# Reading a Lysine-Centered Epitope: An Antibody Fv against an S24/S26 Peptidase Domain

The most distinctive residue of this site is a lysine, a lone positive charge on a strand whose surroundings are largely small or greasy. It belongs to a peptidase S24/S26 domain-containing protein from Snodgrassella alvi, a member of a group known for cutting proteins with a serine-lysine pair. The binder is an antibody Fv, with a heavy chain (HC) and a light chain (LC), each numbered sequentially. All structures and binding outcomes here are computed, and no experiment stands behind them.

Target: MVEVSEKWARNNIGNNLKSISIITASGDSMHPTFHNGDWLFVDQTINFYEGDGIYVFASAIGLKVKRLQRALNGDLWVVSDNKAYTIDVIPKSELDTIKICGKVVATLRLERI

Starting design: VH: DVQLQESGPSLVKPSQTLSLTCSVTGDFDINDGWSWIRKFPGNRLEYMGYVFYQGFTGYNPSLKSRISITRDTSKNQYYLDLNSVTTEDTATYYCANLSGEYWGQGTLVTVSA VL: DIVLTQSPATLSVTPGNSVSLSCRASQSVSKHLHWYQQKSHESPRLLIKYASTLASGIPSRFRGRGRGTRFRLSINSVETEDFGMYFCQQVRLERTTFGGGTKLEIK

Structure prediction before any mutation:
Amino acid sequence: MVEVSEKWARNNIGNNLKSISIITASGDSMHPTFHNGDWLFVDQTINFYEGDGIYVFASAIGLKVKRLQRALNGDLWVVSDNKAYTIDVIPKSELDTIKICGKVVATLRLERI
Amino acid sequence: DVQLQESGPSLVKPSQTLSLTCSVTGDFDINDGWSWIRKFPGNRLEYMGYVFYQGFTGYNPSLKSRISITRDTSKNQYYLDLNSVTTEDTATYYCANLSGEYWGQGTLVTVSA
Amino acid sequence: DIVLTQSPATLSVTPGNSVSLSCRASQSVSKHLHWYQQKSHESPRLLIKYASTLASGIPSRFRGRGRGTRFRLSINSVETEDFGMYFCQQVRLERTTFGGGTKLEIK
């Protein structure tokens, strides 16, 4: 169990610590922004698109962590920061089919030595 | 390996609440989630909803007013409550992980006066 | 919701012959489509994930293909253990759906 002070968490993650969940990054789709095994700190109160950023959303096969961007036509772009991946587009008429769980507000990389 | 087992009553009266438990054993990923799926007479499958370890849930809109999926992480148990059942809720109920790799054996629930 | 239409509803085949099952989506799901087998009195068994990737432990006589709105599951040289129900599932986003199924039965 790794413990951090409330002061450290407030300074580095934010003031609403009760709404923060931790998930573990999986795969390489967000390289180089974060890597497999990194801890992601997720603010659950931001369960809606509030602008460009990295969000956690539910999919039929698990939690997904992607960059979300709104196109000029109102479509939502689901972007992997690893450019080997293609952009997925959610048409504006289907925006109610995405379930945003929270916004990534901090990461913690655990590098093996 | 992950093993899932559904448990609960096999007979429920109309207007009551159907309550089922999915017990999960073995090694599983904290990013994983658990879903409930039912199979009606006539072999039609219906996805009911899910819960993640972190507590995020999502429900089929056709059931949203009647369904609740919860979890107890200390017991590694996941619960389905379906309110105000009718004979049309008679089905075999399954729990599964989100990827569909692991399924319980299913439990037949009959709704009958 | 994305509607998945499977055809045919029933397919009769003599063991040893090959078959192809169809799943059509009402809108594009890219490659986010899974196939399941369900035999009588058993739970569903994942066969194909992401349209074309064999799930662990699945024989190579099963093959999936397709993208967008049209998908197929092929079974080369059907064996007696292959008879049962086959379902497609779209997994594009949070709101997953299943097809109505194809029953594979002995001719």
């Amino acid at each position: 169990m790794v413990e951090v002070s409330e002061k450290w968490a407030r300074n580095n993650i934010g003031n609403n610590l009760k709404s923060i969940s931790i998930i573990t990054a999986s795969g390489d789709s967000m390289h180089p922004t974060f890597h497999n095994g990194d801890w992601l700190f997720v603010d659950q109160t931001i369960n809606f698109y509030e602008g460009d950023g990295i969000y956690v959303f539910a999919s039929a096969i698990g939690l997904k962590v992607k960059r979300l961007q709104r196109a000029l036509n109102g479509d939502l772009w689901v972007v992997s920061d690893n450019k080997a991946y293609t952009i997925d587009v959610i048409p504006k008429s289907e925006l109610d089919t995405i379930k945003i769980c929270g916004k990534v507000v901090a990461t913690l990389r655990l590098e093996r030595i | 390996d992950v093993q899932l087992q559904e448990s609960g009553p096999s007979l429920v009266k109309p207007s009551q609440t159907l309550s089922l438990t999915c017990s999960v054993t073995g090694d599983f990923d904290i990013n994983d989630g658990w879903s409930w799926i039912r199979k009606f007479p006539g072999n039609r499958l219906e996805y009911m909803g899910y819960v993640f370890y972190q507590g995020f849930t999502g429900y089929n809109p056709s059931l949203k007013s009647r369904i609740s999926i919860t979890r107890d992480t200390s017991k590694n148990q996941y619960y389905l409550d379906l309110n105000s059942v009718t004979t049309e809720d008679t089905a075999t109920y399954y729990c599964a992980n989100l990827s569909g790799e692991y399924w319980g054996q299913g439990t037949l629930v009959t709704v009958s006066a | 919701d994305i509607v998945l239409t499977q055809s045919p509803a029933t397919l009769s085949v003599t063991p040893g012959n090959s078959v192809s099952l169809s799943c059509r989506a009402s809108q594009s799901v890219s490659k986010h489509l899974h196939w399941y087998q369900q035999k009588s009195h058993e739970s569903p068994r994942l066969l194909i994930k992401y349209a074309s990737t064999l799930a662990s432990g699945i024989p190579s006589r099963f093959r999936g293909r397709g993208r967008g709105t049209r998908f197929r599951l092929s079974i080369n040289s059907v064996e007696t253990e292959d008879f049962g129900m086959y379902f497609c599932q779209q997994v594009r986003l949070e709101r997953t759906t299943f097809g109505g199924g194809t029953k594979l039965e002995i001719k």

The lysine is K99. In the starting model, the backbone of HC T57 hydrogen-bonds to it and LC E94 lies against it. Around it, HC Y50 and F52 cover target A58, with F52 reaching G62 and L63. HC F56 rests on Q44, L63 and C101, and HC Q54 on I23. HC N31 hydrogen-bonds to the backbone of T24. On the other side, HC L98 and LC V91 meet the A60–I61 loop, LC L93 pairs backbone to backbone with A60, and LC R92 forms a salt bridge with target E94.

Each round below applies its substitutions to the parent, the best design so far.

## 1. HC I30V and LC L93F

Together, I30V in CDR-H1 and L93F in CDR-L3 are predicted to impair binding severely, so the parent stays. I30 only grazes T24, while L93 holds the backbone pairing with A60. The variant has no convincing predicted placement on the target, so its new contacts cannot be read. Both changes keep an apolar side chain, and the old contacts do not explain so large a loss.

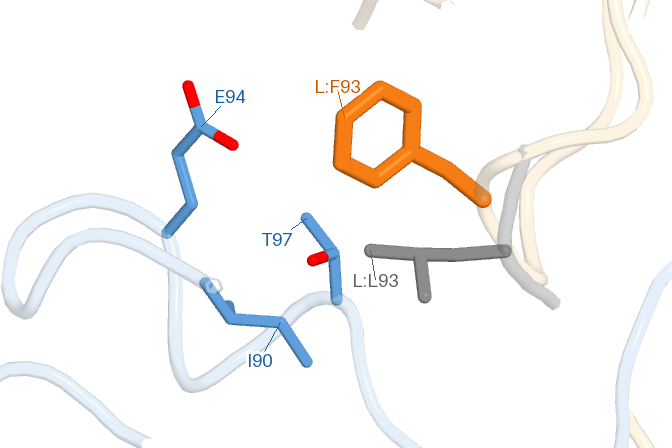
LC L93F laid onto the parent's pose near target I90, E94 and T97, with the old side chain gray, the new one orange and the target's residues blue. Each close-up shows one of several predicted models, with close polar atoms joined by dashes; the text counts only contacts that most of the models share.

## 2. HC F52S and HC Q54T

With F52S and Q54T, both in CDR-H2, predicted binding is greatly reduced, and the parent is kept. F52 covers A58, G62 and L63, and Q54 lies on I23. The model finds no reliable pose for the variant. Serine is small and polar, so the likely cost is the apolar surface that phenylalanine offers to A58 and L63, though Q54T may contribute.

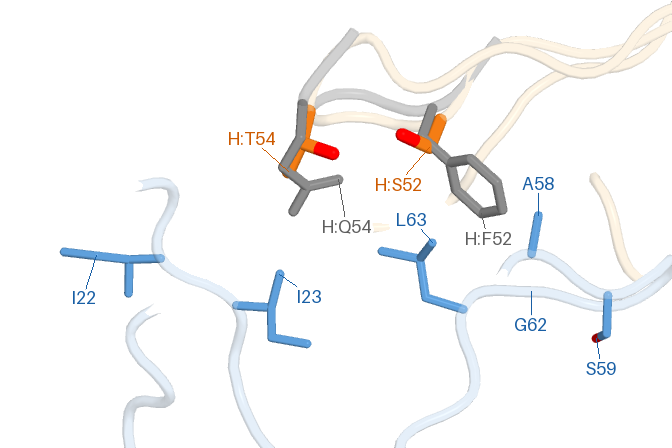
HC F52S and Q54T laid onto the parent's pose, with target I22, I23, A58, S59, G62 and L63.

## 3. HC N31K and LC L93V

N31K in CDR-H1, paired with L93V in CDR-L3, is predicted to impair binding by a wide margin. The parent remains. N31 hydrogen-bonds through its side chain to the backbone of T24, and L93 pairs with A60. Neither contact can be traced in the variant, whose placement is unreliable. Lysine is longer than asparagine and charged, which may not suit this spot, but the effect of L93V is not separated.

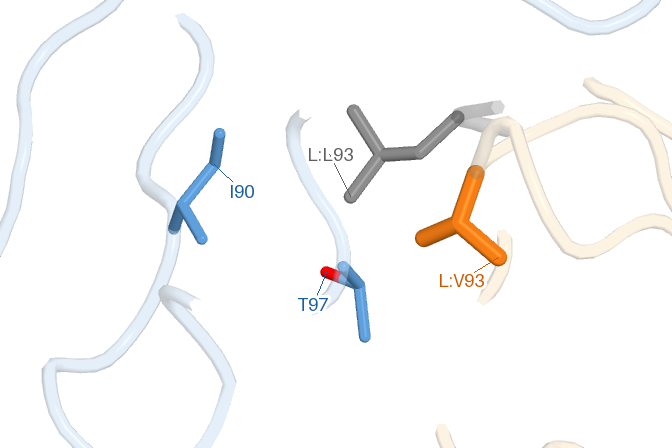
LC L93V laid onto the parent's pose, with target I90 and T97.

## 4. HC Y50L and HC F52W

Y50L and F52W alter neighboring aromatic residues of CDR-H2, and predicted binding is again much reduced. The parent carries on. Y50 lies on A58, and F52 spans A58, G62 and L63. No dependable pose emerges for the pair. Leucine removes one aromatic ring while tryptophan enlarges the other, so a poorer fit to this compact surface is plausible. Which change matters more is unknown.

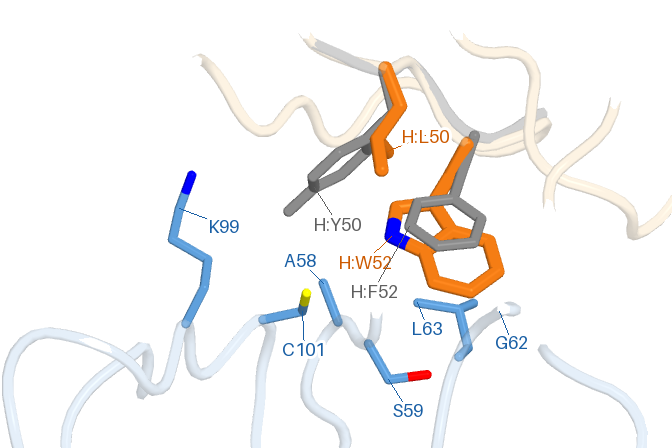
HC Y50L and F52W laid onto the parent's pose, with target A58, S59, G62, L63, K99 and C101.

## 5. HC G58N and HC L98F

The combination of G58N in CDR-H2 and L98F in CDR-H3 is predicted to impair binding, and the parent is retained. N58 grazes K99 much as G58 did. F98 trades I61 for A60 and G62, and the binder shifts. HC Q54 gains L63, HC F56 gains V56 and LC Y50 gains A60. In exchange, HC Y50 leaves A58, the T57 backbone bond to K99 breaks, and so does the salt bridge from LC R92 to E94. Losing these polar links probably outweighs the new apolar contacts.

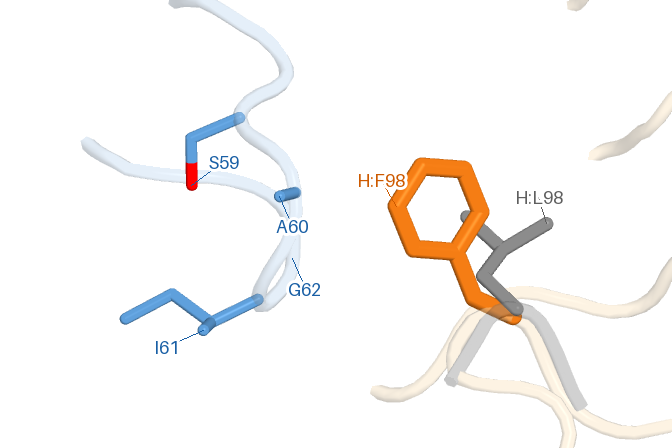
HC L98F, with the old binder laid onto the new pose, near target S59, A60, I61 and G62.

## 6. HC S99T and LC A55V

S99T in CDR-H3 and A55V in CDR-L2 are predicted to improve binding, and the design carrying both becomes the parent. S99 had no steady contact with the target; T99 now brushes I61, perhaps helped by its extra methyl group. V55, like A55, stays clear of the target. Elsewhere, HC I30 settles against I22, I23 and T24, while HC F52 gives up A58. These modest changes do not fully account for the gain, nor do they divide it between the two substitutions.

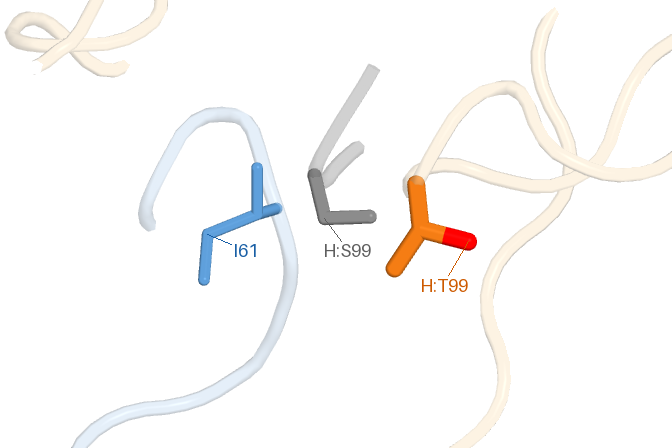
HC S99T beside target I61.

## 7. HC G58A and LC T96I

For G58A in CDR-H2 with T96I in CDR-L3, predicted binding is drastically reduced, and the parent is unchanged. A58 of the binder actually gains contact with K99, whereas I96 loses the touch on A60 that T96 had. The pose moves: HC N31 pairs by backbone with L63, F52 regains target A58 and Q54 reaches L63, but I30 loses I22, I23 and T24. Isoleucine is bulkier and less polar than threonine, which may unsettle this spot. The contacts alone leave the size of the loss unexplained.

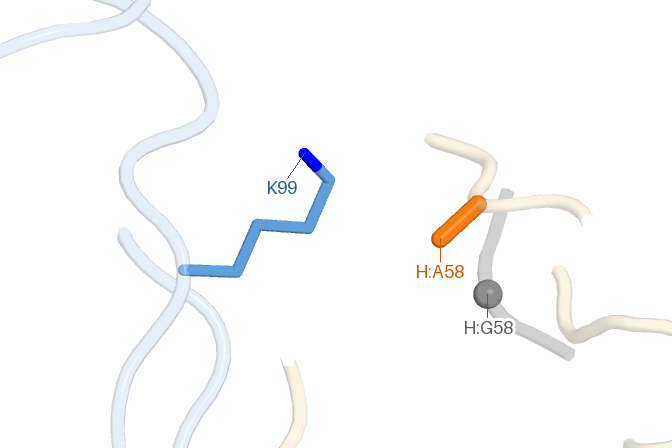
HC G58A beside target K99.

## 8. LC Y50L and LC L93W

Y50L in CDR-L2 and L93W in CDR-L3 leave predicted binding essentially unchanged, so the parent is not replaced. Y50 had merely grazed I61, and L50 makes no steady contact. W93 does far more than L93, which only skimmed A60: it lies against F57, D88, I90 and T97 and pairs by backbone with A60. The large aromatic surface finds partners, yet the contacts do not show why this brings no predicted benefit.

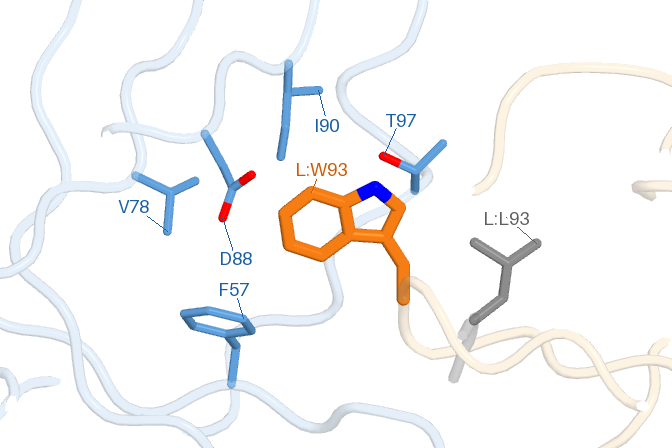
LC L93W with target F57, V78, D88, I90 and T97.

## 9. LC H32F and LC T96S

H32F in CDR-L1 joined by T96S in CDR-L3 is predicted to improve binding, and this design is the new parent. H32 had no steady contact, but F32 rests on E94 and T97 of the target. S96 lets go of A60, as I96 did in round 7, so that loss need not be harmful. As the pose shifts, HC N31 hydrogen-bonds to S26 and pairs by backbone with L63, and HC F52 returns to A58, while I30 leaves I22, I23 and T24. The apolar ring of F32 likely helps by covering surface that histidine left open, though T96S is not tested apart from it.

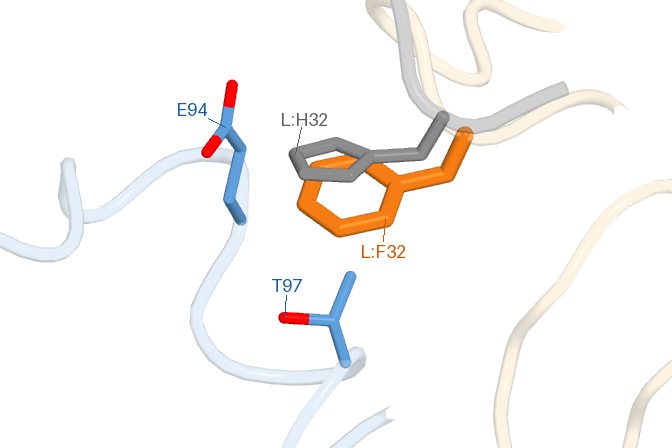
LC H32F, with the old binder laid onto the new pose, near target E94 and T97.

## 10. LC S30G and LC L93E

Placing S30G in CDR-L1 alongside L93E in CDR-L3 is predicted to impair binding heavily; the parent holds. In the parent, S30 hydrogen-bonds to target E94, and L93 nestles among A58, S59, T97, I98 and K99. G30 has no side chain to offer and loses its contact, while E93 only grazes A60. HC N31 swaps S26 and L63 for the backbone of T24, I30 returns to I22 and T24, and Q54 drops L63. A charged glutamate probably suits this mostly uncharged pocket poorly.

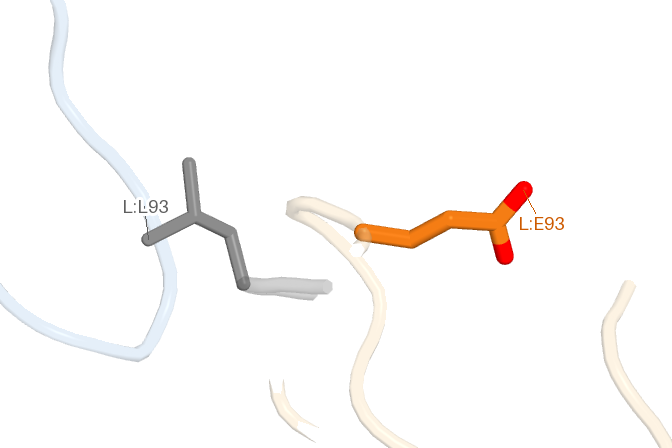
LC L93E, with the old binder laid onto the new pose; no target residue is close enough to be drawn.

## 11. HC G58D and LC E94L

G58D in CDR-H2 and E94L in CDR-L3 in effect move a negative charge from one chain to the other. Predicted binding is reduced, and the parent stays in place. LC E94 forms a salt bridge with K99; in the variant D58 forms one instead, and L94 lies on A58, S59 and A60. HC L98 gains A60, LC R92 hydrogen-bonds to the backbone of S93, and L93 touches D96, but HC Y50 and LC L93 both leave A58 and LC S30 loses packing on E94. K99 keeps an acidic partner, so the loss may lie in the weakened cover over A58.

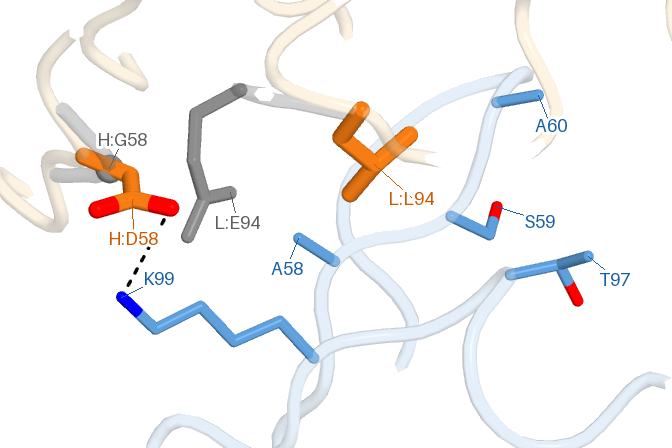
HC G58D and LC E94L with target A58, S59, A60, T97 and K99.

## 12. HC Y50R and HC G58A

Y50R and G58A, both in CDR-H2, are predicted to impair binding, leaving the parent as it was. Y50 covers target A58, which R50 scarcely reaches, and the substituted A58 of the heavy chain has no steady contact. LC R92 gains the backbone of S93 but loses its packing on D96; LC L93 exchanges A58 for D96, and LC S30 no longer packs on E94. Arginine brings charge where an aromatic ring had met a small apolar residue, a likely mismatch.

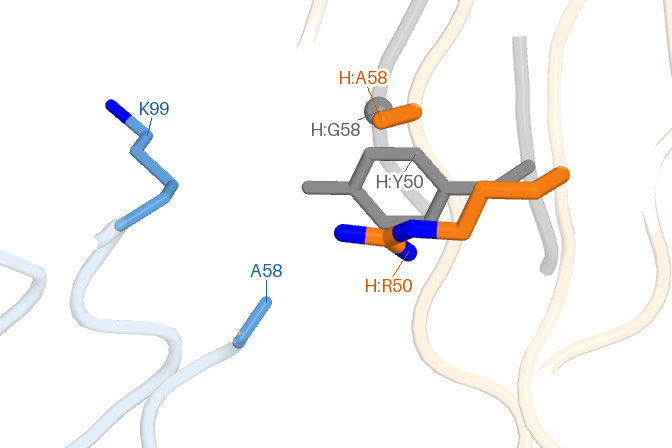
HC Y50R and G58A with target A58 and K99.

## 13. LC F32W and LC V91E

With F32W in CDR-L1 and V91E in CDR-L3, the prediction is for much poorer binding, and the parent survives. F32 rests on E94 and T97, but W32 finds no steady contact. V91 lightly touches A60 and T97; E91 keeps only A60. The pose shifts and HC Q54 loses I23. Tryptophan's greater size and glutamate's charge are both plausible causes, and they cannot be told apart here.

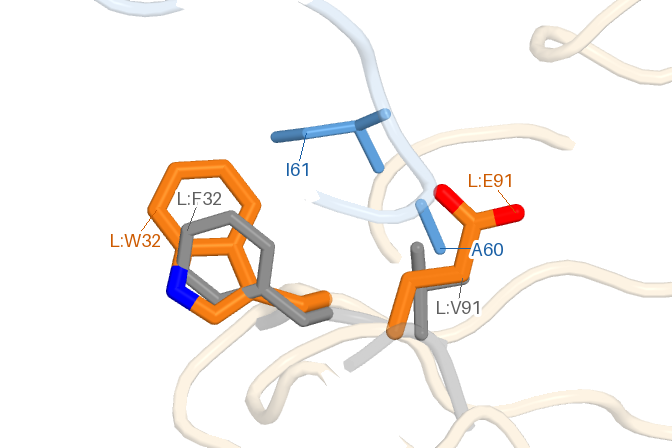
LC F32W and V91E, with the old binder laid onto the new pose, near target A60 and I61.

## 14. HC N31D and HC T99A

N31D in CDR-H1 and T99A in CDR-H3 make no real difference to predicted binding, and the parent is kept. D31 preserves both the hydrogen bond to S26 and the backbone pairing with L63, as might be expected from a side chain so close in size to asparagine. T99 rests on I61, whereas A99 just grazes A60, and HC L98 gains A60. Losing the threonine contact has no visible cost in this pairing.

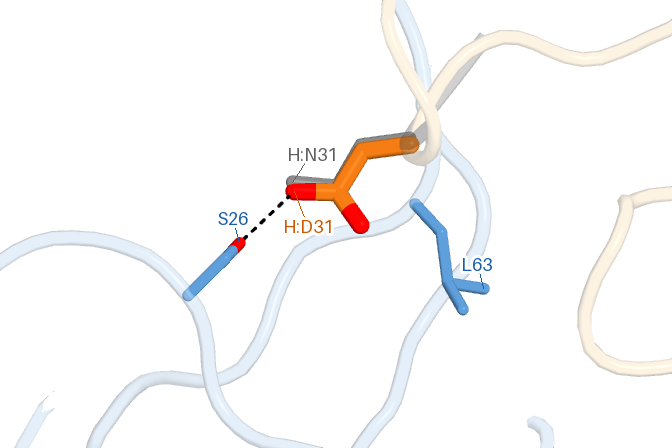
HC N31D with target S26 and L63.

## 15. HC I30F and LC Y50R

I30F in CDR-H1 and Y50R in CDR-L2 also leave predicted binding about where it was, so the parent does not change. I30 skims S26 and F30 has no steady contact; Y50 lies on A60 and R50 does not. Both contacts vanish without a predicted penalty, which suggests that neither contributes much in this pose.

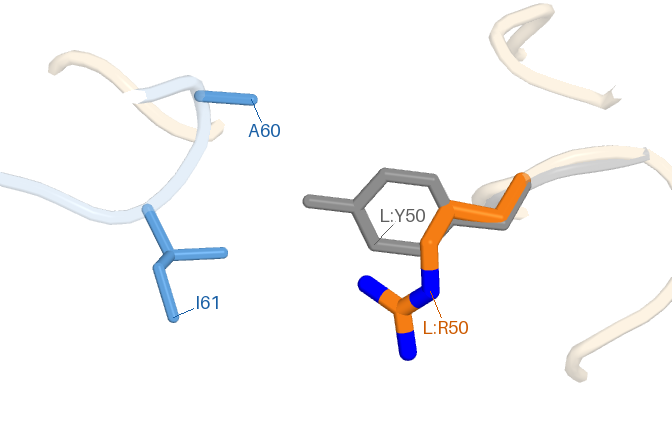
LC Y50R with target A60 and I61.

## 16. HC Y50E and LC R92Y

Y50E in CDR-H2 combined with R92Y in CDR-L3 is predicted to impair binding profoundly. The parent remains in force. Y50 covers A58, while R92 packs on D96 and T97 and forms a salt bridge with D96. The variant cannot be placed with confidence. Tyrosine has no positive charge to answer D96, and glutamate puts a charge opposite apolar A58; either may be to blame.

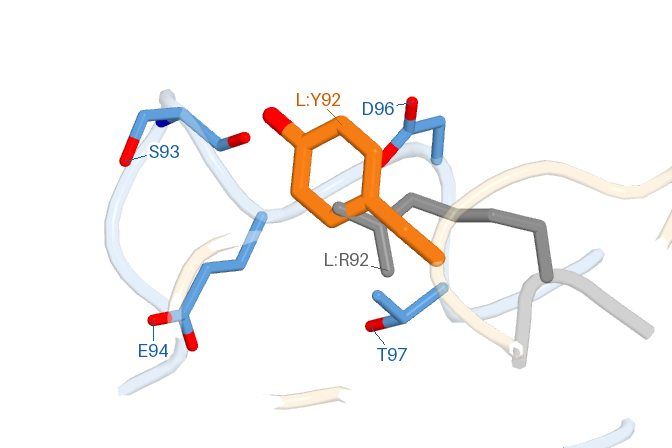
LC R92Y laid onto the parent's pose, with target S93, E94, D96 and T97.

## 17. HC L98V and LC F32H

L98V in CDR-H3 comes with F32H in CDR-L1, which restores the histidine of the starting design. Predicted binding is strongly reduced, and the parent is retained. V98 packs on A60 and I61, where L98 had only light contacts, but H32 loses E94 and T97. HC N31 turns from S26 and L63 to T24, Q54 drops L63 and HC Y47 gains A60. Losing the apolar ring at LC position 32 is a likely contributor, though L98V is not cleared.

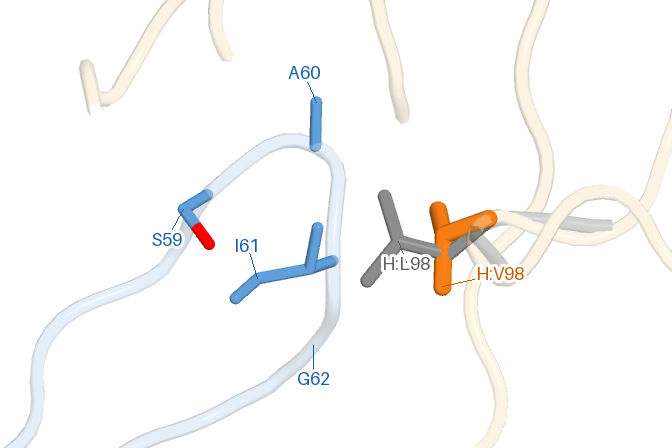
HC L98V, with the old binder laid onto the new pose, near target S59, A60, I61 and G62.

## 18. HC F52L and LC E94I

F52L in CDR-H2 and E94I in CDR-L3 are predicted to impair binding very markedly, and the parent stands. F52 covers A58, G62 and L63, and LC E94 holds the salt bridge with K99. No trustworthy pose is found for the variant. Isoleucine cannot pair with a lysine's charge, and leucine lacks phenylalanine's ring, so both changes are plausible sources of the loss.

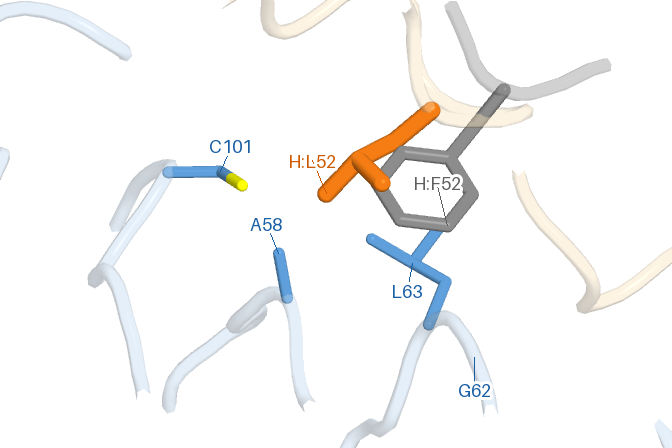
HC F52L laid onto the parent's pose, with target A58, G62, L63 and C101.

## The best design

The parent from round 9 is the best design overall, with predicted binding far better than at the start. It carries S99T in HC and H32F, A55V and T96S in LC.

Final design: VH: DVQLQESGPSLVKPSQTLSLTCSVTGDFDINDGWSWIRKFPGNRLEYMGYVFYQGFTGYNPSLKSRISITRDTSKNQYYLDLNSVTTEDTATYYCANLTGEYWGQGTLVTVSA VL: DIVLTQSPATLSVTPGNSVSLSCRASQSVSKFLHWYQQKSHESPRLLIKYASTLVSGIPSRFRGRGRGTRFRLSINSVETEDFGMYFCQQVRLERSTFGGGTKLEIK

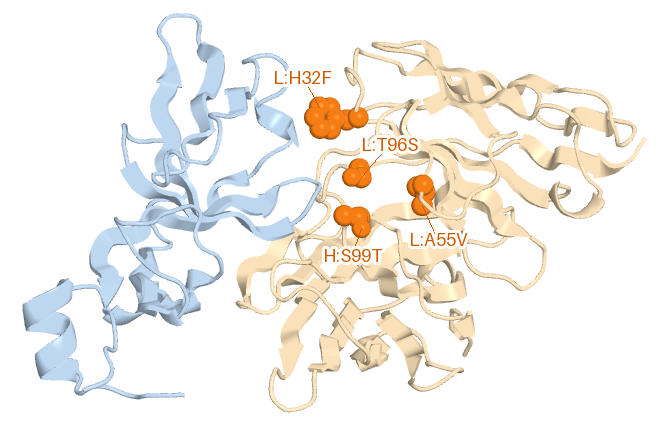
The whole final complex, target pale blue and binder pale orange, with the side chains that differ from the start as orange spheres.

## What this target wants from a binder

The predictions favor an aromatic CDR-H2 over the apolar strands. HC F52 sits on A58, G62 and L63, and serine, tryptophan and leucine all appear in much poorer designs. HC Y50 belongs on A58; leucine, arginine and glutamate all accompany losses. HC F56, never varied, spans I23, Q44, V56, L63 and C101. HC G58 is best left alone, since asparagine, alanine and aspartate appear only in weaker designs. Because every round paired two substitutions, these are consistent patterns, not isolated effects.

Charge should be matched at the other edge. An acid at LC 94 suits K99, and a base at LC 92 suits D96. LC 32 favors phenylalanine against E94 and T97, over both histidine and tryptophan. At LC 93, leucine remains the safest choice: tryptophan is tolerated in one setting, while phenylalanine, valine and glutamate all accompany large losses.

HC 31 seems to want a short polar side chain, asparagine or aspartate, and not lysine. HC 30, HC 99 and LC 50 look more forgiving. The main things to avoid are charge facing A58 or A60, and the loss of the acidic partner for K99.